# Side-chain swaps in a minibinder against a Mycobacteriales integrase

The surface covered by the binder, on a site-specific integrase from Mycobacteriales, ran from a largely hydrophobic helical face across a short loop to an exposed strand.

Target sequence: MVPANAENDIHAAGQFLDHVANHRLAGCFALTLLGLRREEVGGLRWQDIDLETGALRIRQARVDVNGHDTIVTPKTDRSSRDLPLPPRELSMIKTMRAAHLREHLAIGRPLANADLLLSRADGTPLPVREYSREFTAQRTAWT

The starting minibinder had 65 residues and two helices: QKKEKKEKRKKIKKKLMEQFDEPFEYYWEKYKKLKGKNPDKEEVKKFYKDLYPRRVNNLADIFLA

Co-folded model of the target and the binder:
Amino acid sequence: MVPANAENDIHAAGQFLDHVANHRLAGCFALTLLGLRREEVGGLRWQDIDLETGALRIRQARVDVNGHDTIVTPKTDRSSRDLPLPPRELSMIKTMRAAHLREHLAIGRPLANADLLLSRADGTPLPVREYSREFTAQRTAWT
Amino acid sequence: QKKEKKEKRKKIKKKLMEQFDEPFEYYWEKYKKLKGKNPDKEEVKKFYKDLYPRRVNNLADIFLA
């Protein structure tokens, strides 16, 4: 039996994810909606996701220190754990990777395992505060 | 009115938080077999419990959009 709240949860999330499906950061939006902290999404590297099994490993975050995003390693064991990705979110991350690969090829640059998911089209890191604003903007535009 | 919408959002969030076990069991049953490691269910529940309040906040905003 599927709980009513679980069905509403999946339906509402799916509609929003359909709205953002073509965004170059769609996979990041999916992770944020799943409940990851923006700082965790900001520290996520392609090497931290096993695309074959769907395992996501939270190994670092990017936090603002005096106006600069700084890589920090989580001190609690729950922050250093594997998260099984649901099929929809995994699929969106795969699609996002393909789009980022095309962006890199267009400028003659390989997509490296150490590259951040949360990046600009030229491969440089996207500040976490800019990501937060973009997520809020997409949610507002959804209405 | 914006006050009315804010109060509705608060009620939705409270209801979703009270029903944590059902969404977690749905998540666990749907996705446990995709993992190659066979993680301990209680450890995964603990991790999901940590992320759930943020998920609830985002879902409440979407429901009222």

On the target, the helical face included Ala12, Ala13, Phe16, Leu33, Leu34 and Trp142, bordered by Asp9 and Arg139. The loop held Gly35 to Arg37, and the strand held Arg81 to Pro84.

All structures and outcomes here were computed, so they predict binding and do not measure it. Each variant was made from, and compared with, the best design up to that point, called the template.

## Tyrosine 26 to methionine

Binder Tyr26, in the first helix, lay against target Val2, Ala6 and Ile10. Swapping it for methionine left the modelled interface essentially unchanged, and the starting design remained the template. The methionine found no steady partner, which suggested that the ring's packing near the target's N-terminus was dispensable.

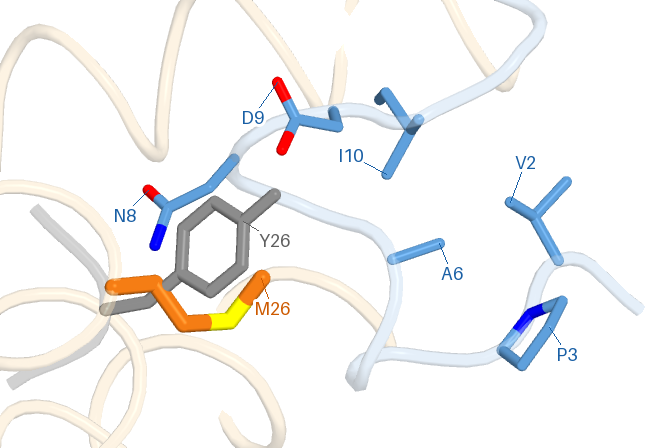
Tyrosine 26 to methionine near target Val2, Ala6 and Ile10, with the old side chain gray, the new one orange and target residues blue. Here and below, any dashes link polar atoms that lie close in one sampled model; only those that persist from model to model count as bonds in the text.

## Lysine 15 to arginine, isoleucine 62 to valine, phenylalanine 63 to isoleucine

Binder Lys15 had no stable contact. Near the end of the second helix, Ile62 packed against target Phe16, Leu33 and Trp142, and Phe63 against Asn8 and Ala12. The calculation favored the three swaps, and this variant became the template.

In a shifted pose, Arg15 lay against target Asn5 and formed a salt bridge with Asp9. Ile63 also touched Asp9, while Val62 kept only Phe16. Arginine's broad guanidinium group suits a carboxylate and may have helped, although no swap was tested alone.

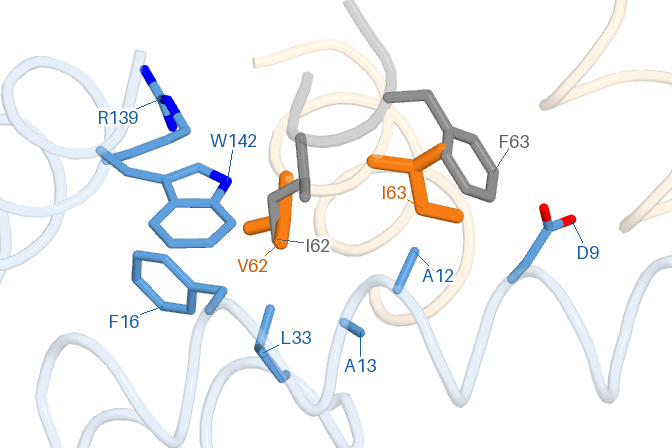
Isoleucine 62 to valine and phenylalanine 63 to isoleucine beside target Asp9, Ala12, Phe16, Leu33 and Trp142.

## Glutamate 22 to arginine, glutamate 43 to glutamine, leucine 59 to glutamine

Binder Glu22 had no regular partner, Glu43 grazed target Ser80, and Leu59 lightly touched Ala13 and Leu33. The modelled interface deteriorated, so the swaps were dropped.

Arg22 and Gln43 made little or no contact. Gln59 packed against both hydrophobic residues and hydrogen-bonded to the target Leu33 backbone, while binder Arg55 lost its bond there. A polar amide may have been a poor fit for this nonpolar patch.

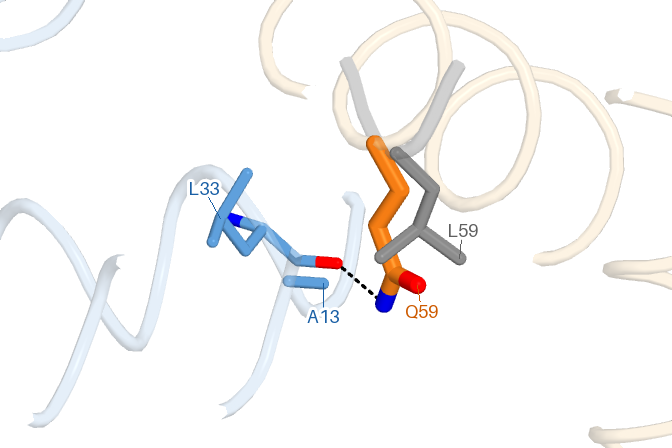
Leucine 59 to glutamine beside target Ala13 and Leu33.

## Aspartate 21 to proline, lysine 30 to glutamine, lysine 37 to aspartate, phenylalanine 47 to glutamine

Binder Asp21 and the loop residue Lys37 had no lasting contacts. Lys30 rested on target Pro84, and Phe47 on Ile58 and Arg81. This combination was strongly disfavored and was discarded.

Gln30 retained Pro84 and Gln47 retained only Arg81, while binder Tyr27 and Tyr31 lost hydrogen bonds to the target backbone. Proline lacks the amide hydrogen that a helix needs, so Pro21 may have distorted the first helix without touching the target.

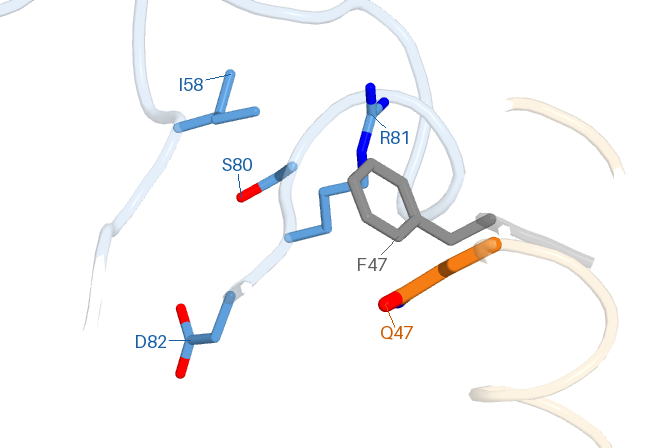
Phenylalanine 47 to glutamine near target Ile58 and Arg81.

## Lysine 30 to alanine

Binder Lys30, which leaned on target Pro84, was next shortened to alanine. The calculation showed no clear preference, and the template stood. Alanine still reached Pro84, implying that the lysine's length and charge added little.

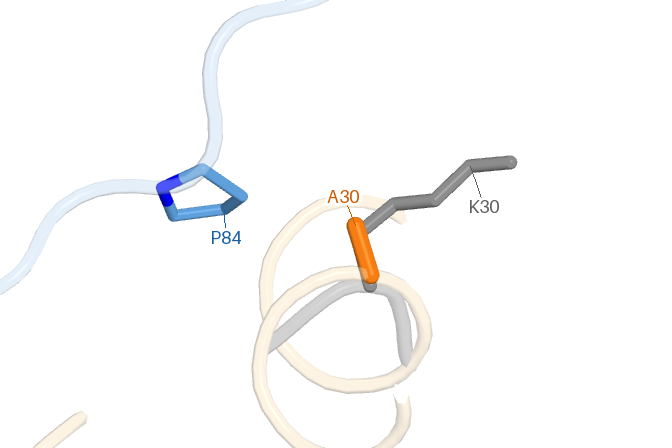
Lysine 30 to alanine against target Pro84.

## Glutamate 43 to phenylalanine, leucine 59 to phenylalanine

Aromatic rings replaced binder Glu43, at the edge of target Ser80, and Leu59, loosely against Ala13 and Leu33. The modelled interface deteriorated sharply, and neither was kept.

Phe43 packed on Ser80, and Phe59 on Ile10, Ala13 and Leu33. However, binder Arg55 lost its backbone hydrogen bond and Ala65 left target Trp142. The added bulk may have displaced more useful interactions than it supplied.

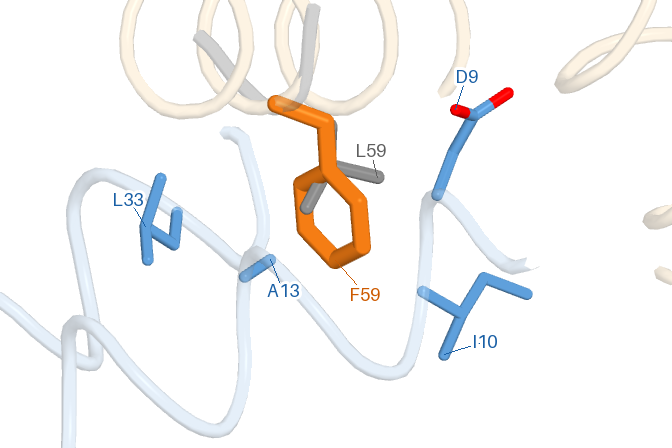
Leucine 59 to phenylalanine among target Asp9, Ile10, Ala13 and Leu33.

## Tyrosine 31 to phenylalanine, arginine 55 to alanine

Binder Tyr31 hydrogen-bonded to the backbone of target Ser79 and Ser80 and packed against Ser80 and Asp82. Arg55 bonded to the Leu33 backbone and lay on target Leu34. The calculation heavily disfavored the pair, leaving the template in place.

The variant could not be placed reliably on the target. Removing a hydroxyl from one helix and a long side chain from the other may have loosened two anchors at once, but their shares could not be separated.

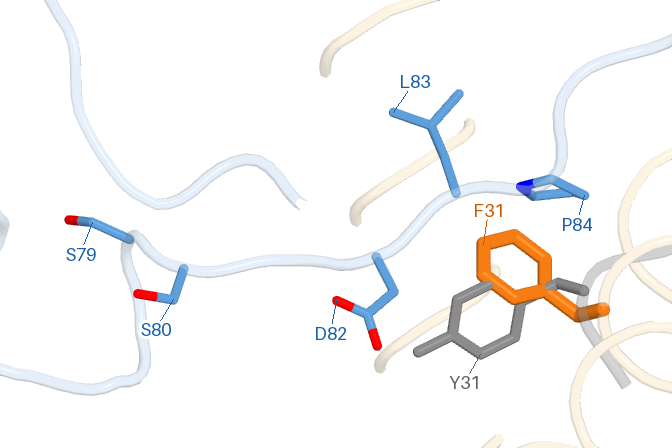
Tyrosine 31 to phenylalanine near target Ser79, Ser80 and Asp82.

## Isoleucine 12 to tyrosine, lysine 30 to valine

Binder Ile12 brushed target Asp9, and Lys30 sat on Pro84. With both swapped, the modelled interface was much poorer, and the variant was set aside.

The new residues touched the same partners, but the salt bridge from binder Arg15 to Asp9 disappeared. Since alanine had been tolerated at 30, losing lysine was an unlikely cause. Tyrosine's bulk or valine's low helix propensity may have been responsible.

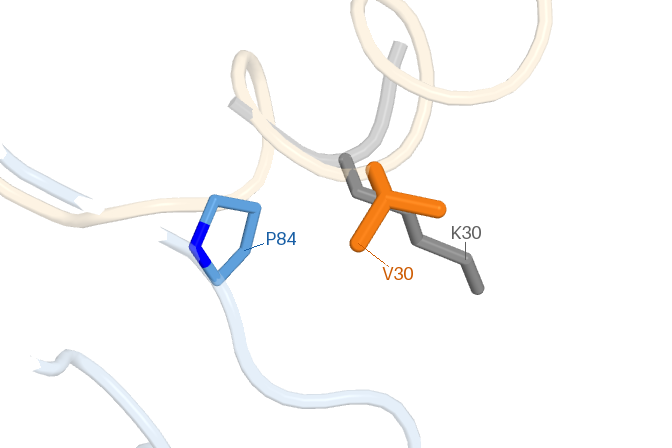
Lysine 30 to valine against target Pro84.

## Leucine 34 to isoleucine, phenylalanine 47 to glutamine, arginine 55 to tyrosine, valine 62 to leucine

Binder Leu34 contacted target Ala55 and Pro84, and Phe47 contacted Ile58 and Arg81. Arg55 engaged target Leu33 and Leu34, and Val62 reached only Phe16. The modelled interface improved, and all four swaps entered the template.

The pose moved, and Leu62 spanned target Ala12, Ala13, Phe16, Leu33 and Trp142, while Ile34 added Leu83. Tyr55 kept the packing on target Leu34, and binder Asn58 took over the hydrogen bond to Leu33. Fuller hydrophobic packing was a plausible reason, though no single swap could be credited. Gln47 again touched only Arg81, and its presence here suggested that it alone had not caused the earlier decline.

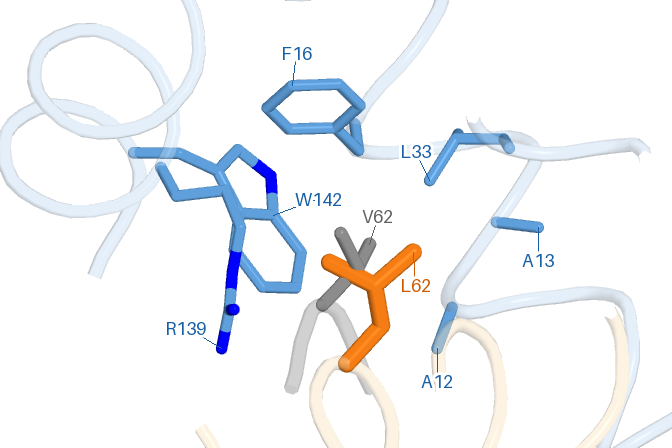
Valine 62 to leucine among target Ala12, Ala13, Phe16, Leu33 and Trp142.

## Tyrosine 31 to histidine, leucine 59 to isoleucine

Binder Tyr31 now packed against target Pro84, and Leu59 against Asp9. The calculation disfavored these swaps, which were not retained.

Both replacements kept those partners, but the binder shifted, drawing its Tyr27 and Lys30 off target Pro84 and its Ile34 off Ala55. A smaller, more polar ring or a β-branched side chain may have changed how the helices were seated.

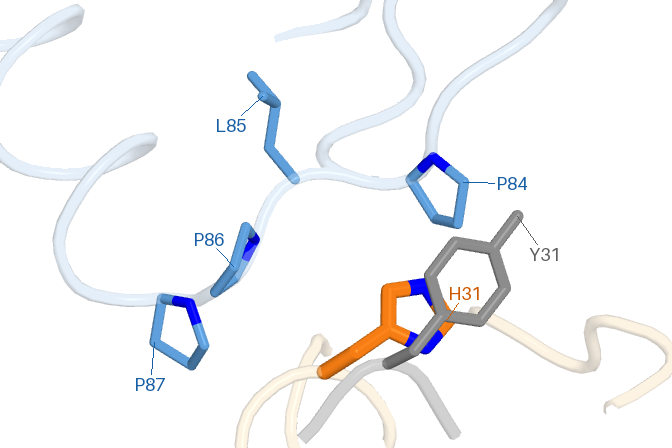
Tyrosine 31 to histidine near target Pro84 and Pro86, with the old binder laid onto the new pose.

## Arginine 15 to methionine, leucine 16 to glutamate

Binder Arg15 formed the salt bridge with target Asp9, and Leu16 touched Asn5. The modelled interface deteriorated severely, so the template was kept.

No dependable pose emerged. The swaps removed a positive charge and introduced a negative one near Asp9, which may have turned attraction into repulsion.

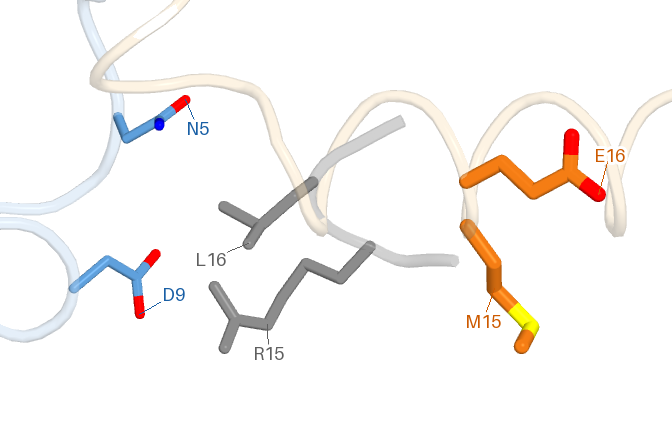
Arginine 15 to methionine and leucine 16 to glutamate near target Asn5 and Asp9, with the variant laid onto the template's pose.

## Arginine 15 to tyrosine, glutamate 22 to phenylalanine, aspartate 50 to tryptophan, leucine 59 to valine

Binder Arg15 and Asp50 paired with target Asp9 and Arg37, respectively. Glu22 touched Ala4, and Leu59 touched Asp9. This set was strongly disfavored and went no further.

In an altered pose, Tyr15 lay on target Val2 and Asn5, Trp50 on Arg81 and Val59 on Asp9, while Phe22 had no steady partner. Aromatic packing apparently could not replace two salt bridges.

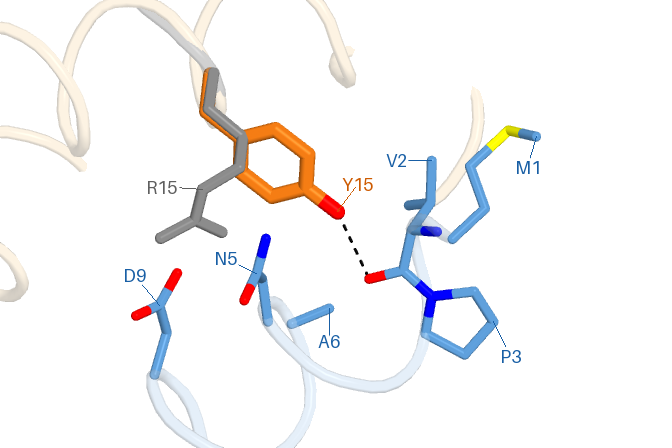
Arginine 15 to tyrosine near target Val2, Asn5 and Asp9.

## Alanine 65 to glutamine

The binder's last residue, Ala65, touched target Thr143. Lengthening it to glutamine improved the modelled interface and gave a new template.

Gln65 kept Thr143 and also reached target Arg139 and Trp142. This isolated swap probably helped because a long, polar side chain could cover more of the helix while remaining partly exposed to water.

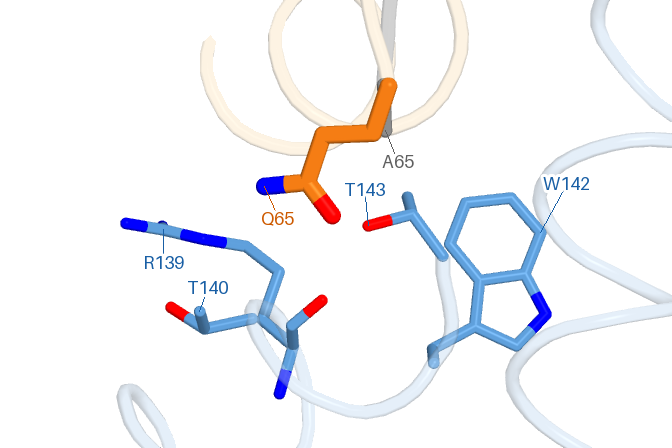
Alanine 65 to glutamine beside target Arg139, Trp142 and Thr143.

## Lysine 32 to glutamine

Binder Lys32, in the first helix, made no consistent contact. With glutamine in its place, the modelled interface neither gained nor lost appreciably, and the template was unchanged. Gln32 also stayed clear of the target, and a few new contacts elsewhere brought no evident benefit.

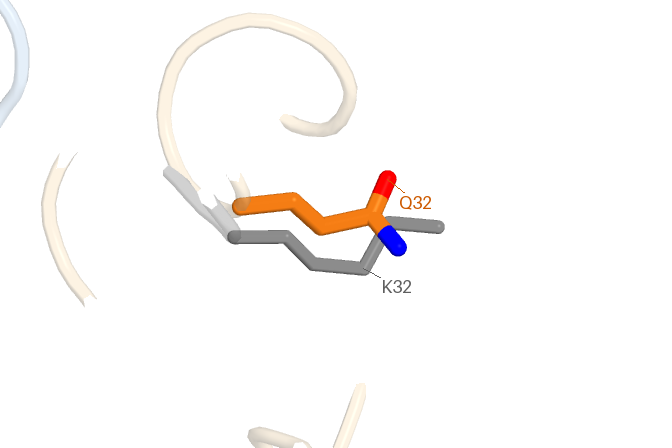
Lysine 32 to glutamine, with no target residue near enough to draw.

## Lysine 35 to arginine, leucine 51 to phenylalanine, arginine 54 to glutamine

Binder Lys35 formed a salt bridge with target Asp82, and Leu51 covered target Leu34, Gly35 and Leu36. Arg54 hydrogen-bonded to the Gly35 backbone and packed on Gly35 and Arg37, despite the like charges of Arg37 and Arg81. The calculation disfavored this variant by a wide margin, and it was abandoned.

The pose shifted as Phe51 extended to target Ile58 and the strand from Arg81 to Leu83. Arg35 merely skimmed Thr53, and Gln54 kept only its packing on Gly35. Losing the salt bridge and hydrogen bond seemed to outweigh both the wider packing and any relief of repulsion.

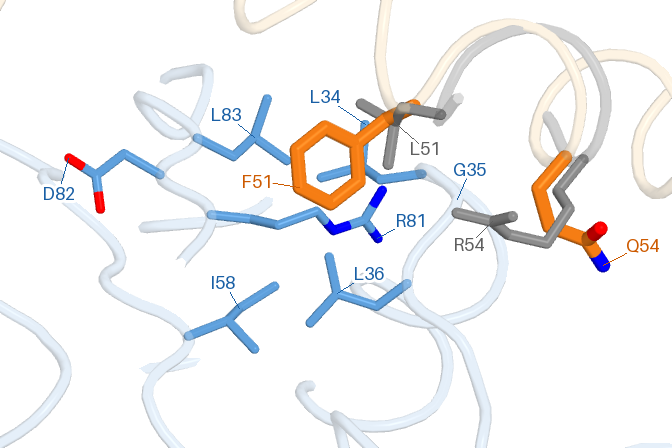
Leucine 51 to phenylalanine and arginine 54 to glutamine near target Gly35, Leu36, Ile58 and Arg81 to Leu83.

## Tyrosine 55 to leucine, leucine 59 to alanine

Binder Tyr55 rested on target Leu34, and Leu59 lay just within reach of Asp9 and Ala13. Shrinking both made the modelled interface far worse, and the template stayed.

Leu55 still touched target Leu34 and Ala59 grazed Asp9 and Ile10, but binder Leu51 lost target Leu34 and Leu36. The smaller side chains probably left the middle of the interface underfilled.

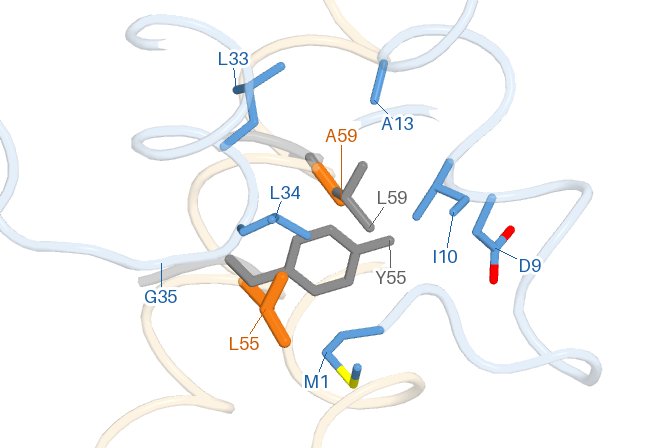
Tyrosine 55 to leucine and leucine 59 to alanine near target Asp9, Ala13, Leu33 and Leu34.

## Glutamine 1 to serine, proline 53 to lysine

Neither binder Gln1, at the N-terminus, nor Pro53, within the second helix, held a steady contact. The calculation favored the two swaps, and both were adopted.

Neither replacement engaged the target, and the small changes elsewhere, including Gln65 leaving target Trp142, did not explain the gain. Removing the proline may have steadied the helix that carried most of the interface.

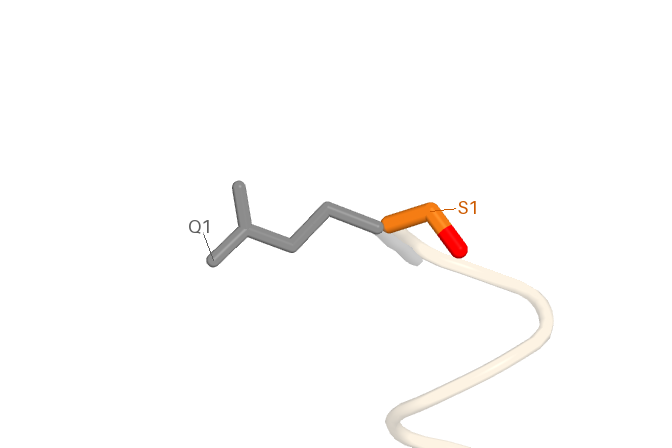
Glutamine 1 to serine, with no target residue close enough to show.

## The resulting design and the target's preferences

That last variant was the best overall, with a confidently modelled interface that the calculation greatly favored over the start.

Final sequence: SKKEKKEKRKKIKKRLMEQFDEPFEYYWEKYKKIKGKNPDKEEVKKQYKDLYKRYVNNLADLILQ

It carried nine swapped binder residues: Ser1, Arg15, Ile34, Gln47, Lys53, Tyr55, Leu62, Ile63 and Gln65.

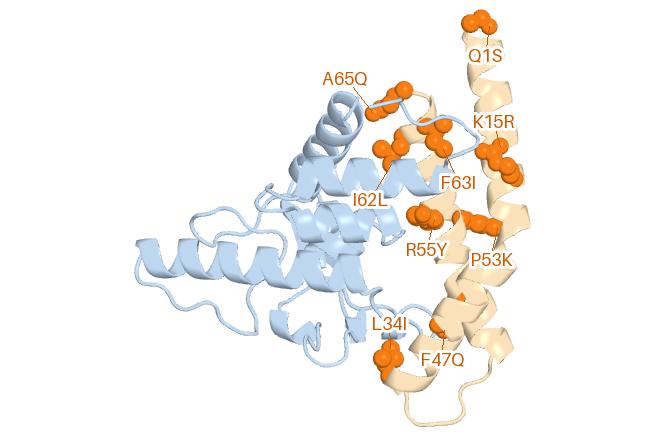
The final complex, with the target pale blue, the binder pale orange and side chains that differ from the start as orange spheres.

The predictions favored hydrophobic packing along the length of the site. Binder Leu62 filled the patch around target Phe16, Leu33 and Trp142, while Leu51 and a large residue at 55 covered target Leu34. Binder Tyr27, Tyr31 and Ile34 gathered around target Pro84.

Around this packing, the favored design placed complementary charges, with binder Arg15, Lys35, Asp50 and Asp61 facing target Asp9, Asp82, Arg37 and Arg139, respectively. Binder Arg54, Asn58 and Gln65 added hydrogen bonds to the target backbone. Positions 26, 30 and 32 each tolerated a single swap.

The predictions argued against giving up salt bridges for aromatic bulk, placing an acid near target Asp9, shrinking binder residue 55 or putting proline within a helix. Every variant that replaced binder Leu59 was also disfavored. Because these swaps were all made in combination, each warning remained an inference.